The target is a bacterial O-succinylbenzoic acid synthetase.

Target sequence: MKLVFKKIVLRFSFPAGTSRGVLKEKPSWILNVENNPLVVGECSVIPGLNMDYTDDASYEEKIQWTCSTFNLLYTQLDLDQLLHFFCQELIDFPSILFGVESILYRINLSRGNDVFDSAFARGESTIPINGLIWMGTIEEMKSRVRDKMNEGFSVLKFKIGALDFEEEYRLISQIRAEFGEGLEIRVDANGAFDSENIDEILKRLGDIKIHSIEQPVKTRDWTLMSRICLNSPIPIALDEELIGVNVLGAKQQLLEAINPQYIILKPSLHGGIKGTLEWISLAKKMNIGWWLTSALESAIGLEVIARLAGTMAPEIPQGLGTGGLFENNFDSPLVILNGTLKYKNVKA

Starting binder: MSEREFRERILFLVIKVFRRELRKAKSDRVYGPFITFEMDDDSLIVFFFFFRKGKLFDVEFEFPKESVKDTSEFVEKFLKELREFIRELER

Here is the predicted structure of the unmutated complex.
Amino acid sequence: MKLVFKKIVLRFSFPAGTSRGVLKEKPSWILNVENNPLVVGECSVIPGLNMDYTDDASYEEKIQWTCSTFNLLYTQLDLDQLLHFFCQELIDFPSILFGVESILYRINLSRGNDVFDSAFARGESTIPINGLIWMGTIEEMKSRVRDKMNEGFSVLKFKIGALDFEEEYRLISQIRAEFGEGLEIRVDANGAFDSENIDEILKRLGDIKIHSIEQPVKTRDWTLMSRICLNSPIPIALDEELIGVNVLGAKQQLLEAINPQYIILKPSLHGGIKGTLEWISLAKKMNIGWWLTSALESAIGLEVIARLAGTMAPEIPQGLGTGGLFENNFDSPLVILNGTLKYKNVKA
Amino acid sequence: MSEREFRERILFLVIKVFRRELRKAKSDRVYGPFITFEMDDDSLIVFFFFFRKGKLFDVEFEFPKESVKDTSEFVEKFLKELREFIRELER
């Protein structure tokens, strides 16, 4: 068993908006086992967003340590001991942890032990997903909405806070007016608003029946965010707020202090699979909703997240419809069909 | 034996036993287990967390601080509690 890595650069088919601006490309580091090409994992990075990444050199040094340590310990520990070991040692490196968890998952799968077995993983069910609508002219946006609805999507997410809010509100209001209340609209602010404008913004979003807003204000002002969650006419979902909150006690403190309606869970950013499950456990205890979303992983990382999601049979649409974003993606056994994510009907 | 050595010894043993018992029950599709230890003036608390069949399980076991002094005796008591929990898991 020899775990190795290679950097890749994923190129977007169109500019992707994030809390750090517009991306044309992003790096990922692919882990693989030399003698078993089906055992792969992805360490995905969005520069400027991941707290576990500062530059390629230091990040690759940590990945190299991870691969070397894996290769040494693999002959000494079983897979469950390895998993526990790396969950401890990589607690501050969620993107690398997710890569290693994916490797261990794939080794287990190759041995007939699918820890994320489900009707979805067997191709017998689907996962509902939201569509993404990029801002443009009103005619472009109406066309994009019509296309997504014709593809079977009933839930669409819009990016706001990148333009003047008055313009964004006007455009989304026209979409609501044309397509009616049967369309669920989610918005993602990426922390763009502040204490001076957020109350009016939330009221106006409520007037057009927006389902939820992701990360309305910047992270780490828990007093402000708590007051927003208490008073908002629409549900608040935390996304960027969860980045860097790695230990279980800190996760609990955040949720108790803020008490959001939803949390958005991205394994590469929010603690790997293990940390994601910790968030879910706390959310269930506190009656907080959640959904899984990709952190712009390639097909390699996305499939693992989809398999995890499938075990929980979510009814709430998940943010897993990102497979078509890259010009140079890996081949994927997943497709988007009728507003859902499913396995291709390919028989071996 | 140091606290770190004690934790590592127990941790790897518990993981091995947990998987063996699950294989006997043909129910070894578990993500985890993850184990943390918390020691205070009065007791050792062992938090045990795993994900199985789409559900999250967390359980804690509490042992008097005095029982931790004899490693072999503690291990035997802890494994007994763990085996009982696993047996009930399939019920």

The structures and binding effects described here, however plausible, are computed rather than measured.

## Mutant 1

Is changing binder Phe49 to His a gain, a loss or neutral for binding?

Prediction: A loss. Phe49, on the second strand, lies against target Leu277 and Glu278. His keeps the first contact and hydrogen bonds to target Ser281, but the binder shifts. The new bond apparently cannot replace the larger, nonpolar ring. The starting design remains the incumbent.

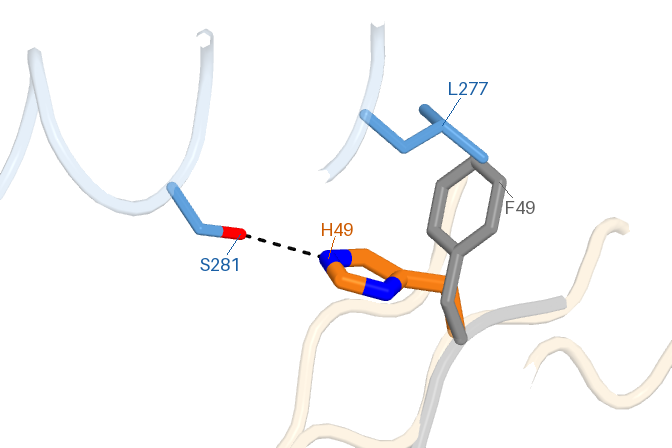
Phe49 to His beside target Leu277 and Ser281, with the old side chain gray, the new one orange and target residues blue. Dashes in these pictures mark polar contacts in a single prediction; a bond that most other predictions lack is treated as absent in the text.

## Mutant 2

Is binding preserved with Lys16 to Arg, Pro33 to Tyr and Phe34 to Met?

Prediction: No, it is greatly reduced. In a shifted pose, Met34 on the first strand loses the ring's contacts with target His84 and Cys87 while gaining Ile273. Binder Tyr33 hydrogen bonds to target Asp80, and binder Arg16 finds no lasting partner. No single change can be blamed.

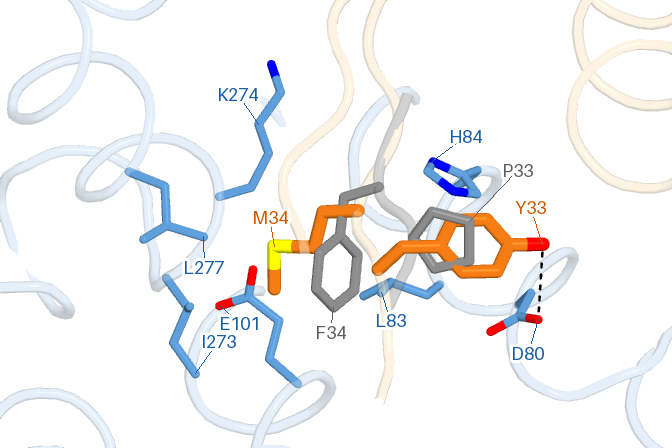
Phe34 to Met and Pro33 to Tyr, with target residues including Asp80, Leu83, His84 and Lys274.

## Mutant 3

Suppose you might order the Tyr31 to Arg mutant. Does it bind better or worse than the incumbent?

Prediction: Far worse. From a binder loop, Tyr31 nestles among target Leu83, Phe116, Ile273 and Leu277 and hydrogen bonds to Glu101. Arg instead lies by target Asp114 and Val115, and the binder shifts. In this design, little seems to compensate for pulling the ring out of that hydrophobic patch.

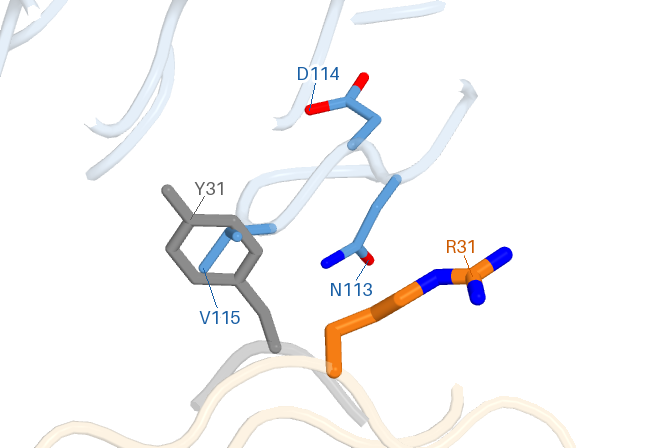
Tyr31 to Arg, with target Asn113, Asp114 and Val115.

## Mutant 4

Val30 to Met: good idea or bad idea?

Prediction: Bad idea; binding drops. Either loop residue only grazes target Val115. Binder Phe12 and Ile15 lose contacts around target Leu77 and Gln81, though nothing at position 30 explains why.

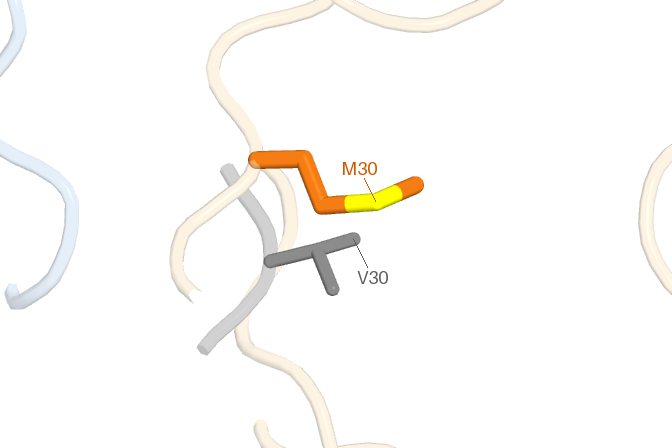
Val30 to Met, with no target residue close enough to draw.

## Mutant 5

What's the verdict on Ile35 to Val?

Prediction: Favourable; binding improves, and this becomes the incumbent. Both first-strand residues make a backbone hydrogen bond with target His84. Binder Phe49 gains target Ser281, while binder Tyr31 loses target Leu277. These small differences do not clearly explain the benefit.

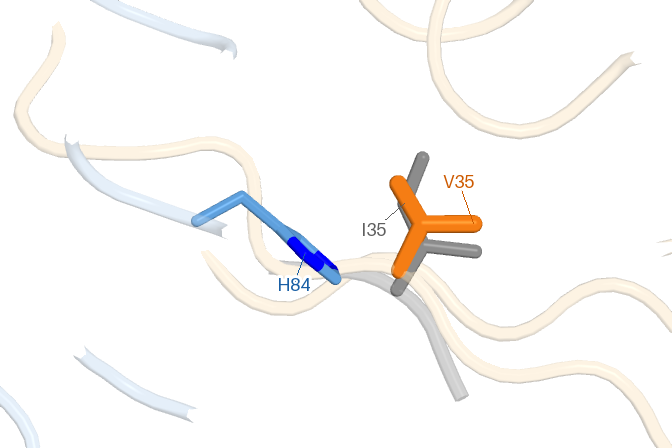
Ile35 to Val, with target His84.

## Mutant 6

How would you label Leu13 to Tyr, Phe34 to Ser and Phe49 to Tyr together: gain, loss or neutral?

Prediction: A large loss. The mutant cannot be placed reliably on the target. Binder Leu13 only brushes the surface, whereas Phe34 and Phe49 press against target helices. Removing the ring at 34 is a plausible cause, but it is not tested alone.

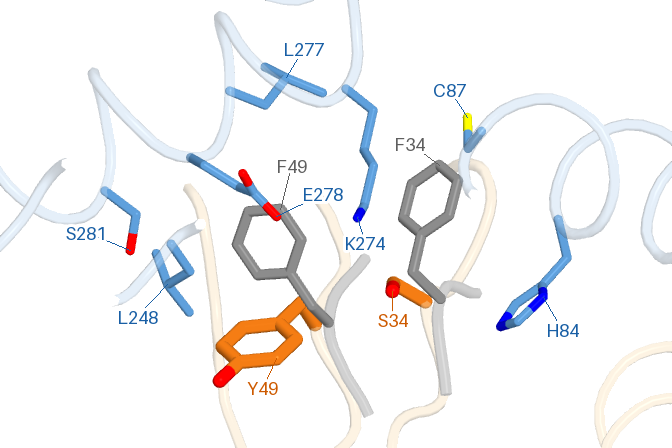
Phe34 to Ser and Phe49 to Tyr, with target residues including Cys87, Lys274, Leu277 and Glu278.

## Mutant 7

Does binding survive Glu8 to Leu, Tyr31 to Arg and Leu56 to Tyr?

Prediction: It survives and improves greatly, making this the incumbent. On the first helix, Glu8 has no stable contact, but Leu8 meets target Phe85 and Gln88. On the third strand, Tyr56 keeps target Leu277 and trades Ile280 and Ser281 for Thr311 and Met312, adding a backbone-to-backbone hydrogen bond with Thr311. Binder Arg31 leaves the hydrophobic patch to hydrogen bond with target Asn113 and touch Val115.

As the pose shifts, binder Phe34 reaches target Phe116, and binder Arg4 forms a salt bridge with target Glu89. Arg31 alone is harmful in the starting design, so the new packing at 8 and 56 may be what accommodates it, though the credit cannot be divided.

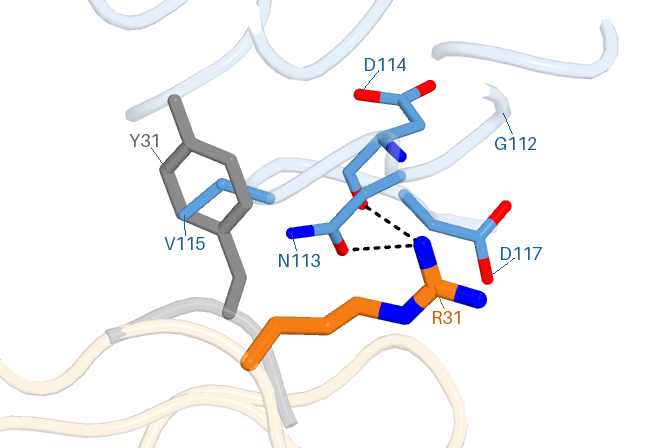
Tyr31 to Arg, with target residues including Asn113, Val115 and Asp117.

## Mutant 8

Before ordering Phe37 to Asp, should you expect better or worse binding?

Prediction: Far worse, with no dependable bound arrangement. Binder Phe37 makes no lasting target contact, so the damage may be indirect: Asp is charged, suits strands poorly and could unsettle the fold.

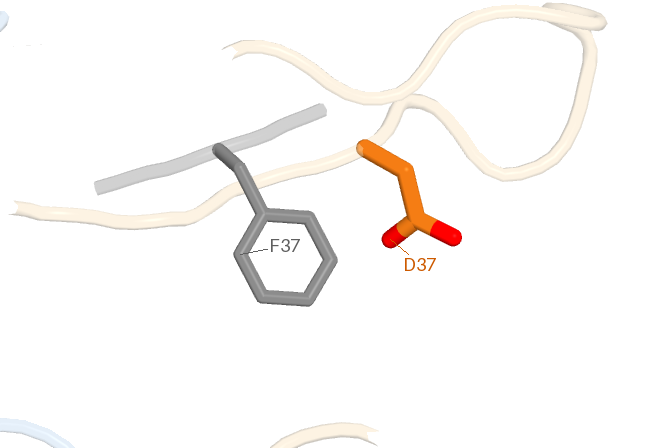
Phe37 to Asp, with no target residue close enough to draw.

## Mutant 9

Is combining Ile15 to Leu, Phe37 to Asp and Lys55 to Arg a good idea or a bad one?

Prediction: A bad one; binding drops sharply and no clear pose emerges. Binder Ile15 rests on target Asp80 and His84, while binder Lys55 is peripheral. Asp37 suffices for such a drop, so we learn little about its companions.

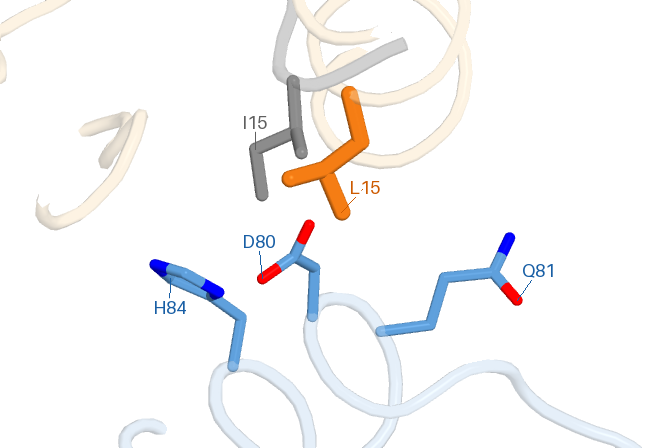
Ile15 to Leu, with target Asp80, Gln81 and His84.

## Mutant 10

What's the verdict on Phe12 to Tyr?

Prediction: Neutral, so the incumbent stays. This first-helix ring still meets target Gln81 and now hydrogen bonds to its backbone, but loses target Leu77. The two effects may cancel.

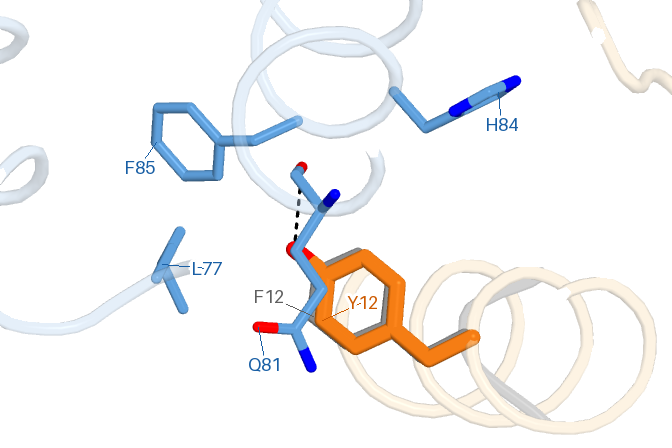
Phe12 to Tyr, with target Leu77, Gln81, His84 and Phe85.

## Mutant 11

Gain, loss or neutral: which describes Arg4 to Lys?

Prediction: Neutral, and the change is not kept. Lys preserves this first-helix position's salt bridge with target Glu89 and backbone hydrogen bond with Gln88, suggesting that either positive side chain serves.

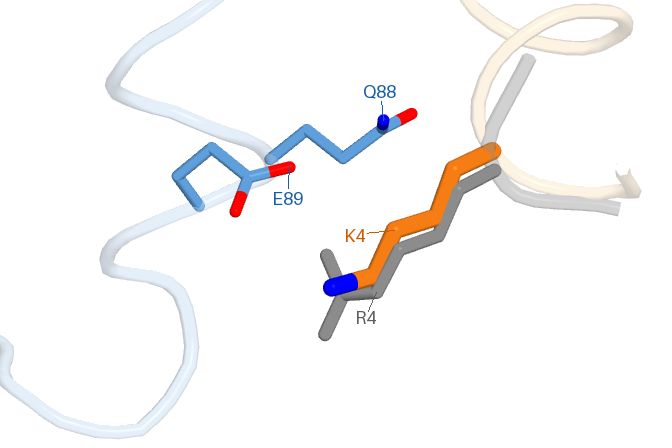
Arg4 to Lys, with target Gln88 and Glu89.

## Mutant 12

Is binding preserved with Arg4 to Lys, Pro33 to Ile and Ile45 to Tyr?

Prediction: Yes, essentially, and the incumbent stands. Binder Lys4 again pairs with target Glu89. Binder position 33 stays at the fringe and 45 has no regular target partner, which probably explains their tolerance.

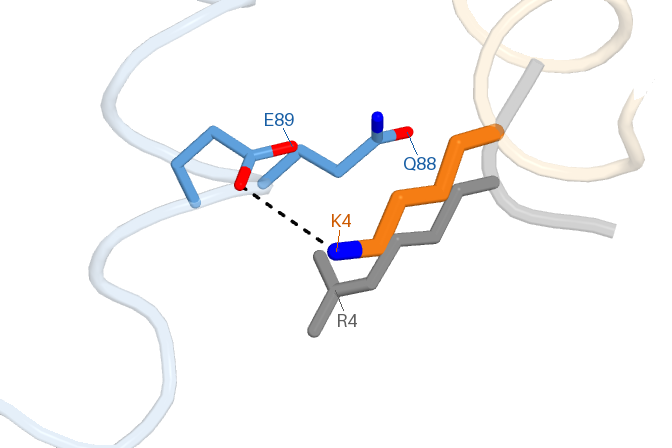
Arg4 to Lys, beside target Gln88 and Glu89.

## Mutant 13

If you ordered Phe37 to Tyr, Phe49 to His and Asp58 to Ala together, would binding be better or worse?

Prediction: Much worse, with no trustworthy placement. Ala58 cannot keep the third strand's salt bridge to target Lys284, and His49, already unfavourable in the starting design, replaces a ring lying on target Leu277, Glu278 and Ser281. Any of the three changes could contribute.

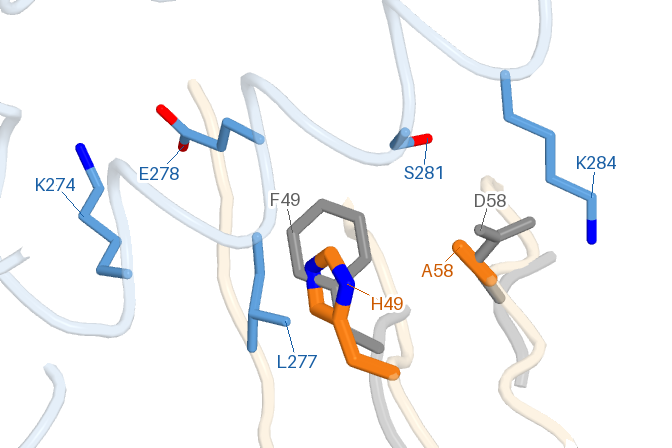
Phe49 to His and Asp58 to Ala, with target residues including Leu277, Glu278, Ser281 and Lys284.

## Mutant 14

Pro33 to Ile by itself: good idea or bad?

Prediction: Neither, really; binding holds steady and Pro stays. Both loop residues merely skim target Leu83 and His84, so Ile seems to add little useful packing.

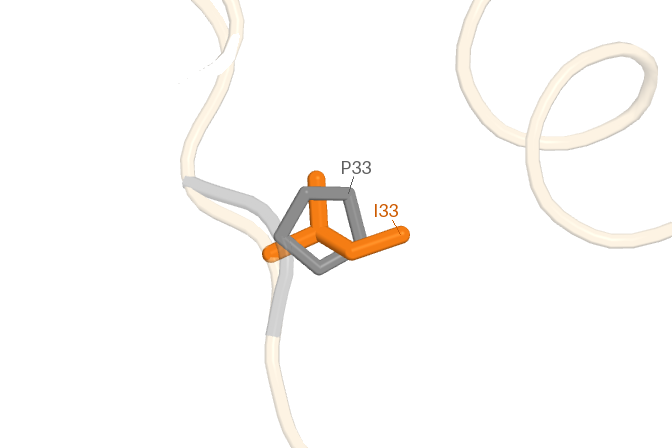
Pro33 to Ile, with no target residue close enough to draw.

## Mutant 15

What's your verdict on Phe34 to Tyr?

Prediction: Neutral, leaving the incumbent in place. Both rings contact target Leu83, Phe116, Ile273, Lys274 and Leu277. The aromatic ring appears to do the work, with the hydroxyl simply tolerated.

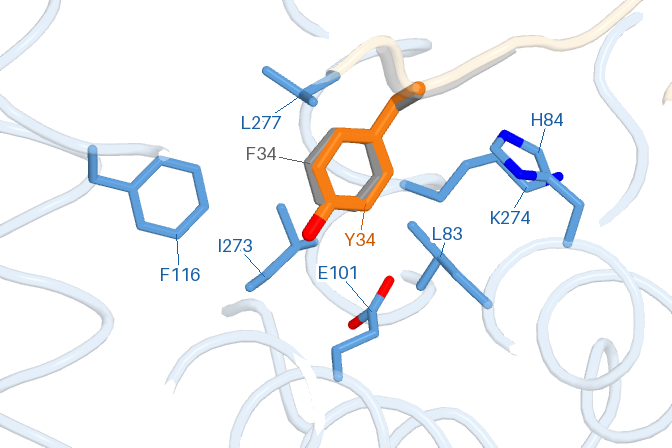
Phe34 to Tyr, with target residues including Leu83, Phe116, Ile273 and Leu277.

## Mutant 16

Does Tyr56 to Glu count as a gain, a loss or neutral?

Prediction: A large loss. The contacts with target Leu277, Thr311 and Met312 vanish, along with the backbone hydrogen bond, and the binder sits differently. This largely nonpolar surface accepts Leu or Tyr but probably disfavours a carboxylate.

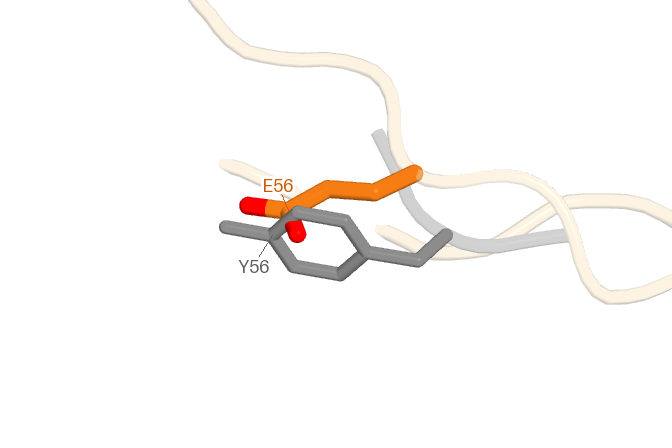
Tyr56 to Glu, with no target residue close enough to draw.

## What the target wants

The best design is mutant 7, predicted to bind far better than the start. It carries Glu8 to Leu, Tyr31 to Arg, Ile35 to Val and Leu56 to Tyr.

Final binder: MSEREFRLRILFLVIKVFRRELRKAKSDRVRGPFVTFEMDDDSLIVFFFFFRKGKYFDVEFEFPKESVKDTSEFVEKFLKELREFIRELER

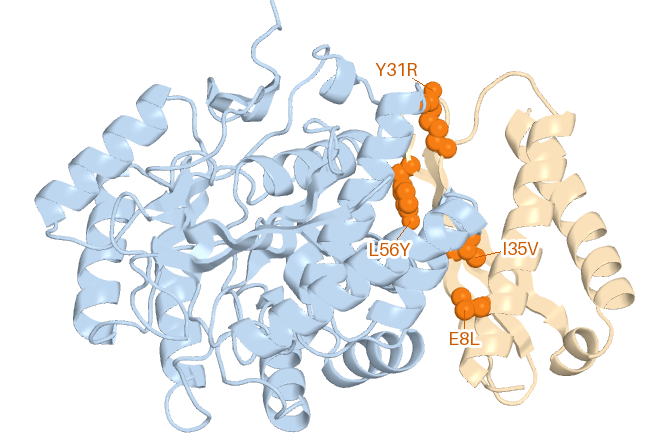
The final complex, with the target pale blue, the binder pale orange and side chains that differ from the start as orange spheres.

The predictions favour an aromatic face on the binder's sheet: Phe or Tyr at 34 for the target patch around Leu83 and Phe116, Phe at 49 against target Leu277, and Phe51 and Tyr56 near target Thr311. Val is preferred to Ile at 35. The favoured helix lays nonpolar Leu8, Phe12 and Ile15 along the target from Leu77 to Gln88, with Tyr also acceptable at 12.

Complementary charges accompany this modelled packing. Binder Arg4 (or Lys), Arg19, Asp58 and Glu60 pair with target Glu89, Asp80, Lys284 and Lys285, respectively.

The predictions argue against His at binder position 49, Glu at 56, Met at 30 and Asp at 37, even though the last two positions have little or no target contact. They favour Arg at 31 only in company with the other retained changes.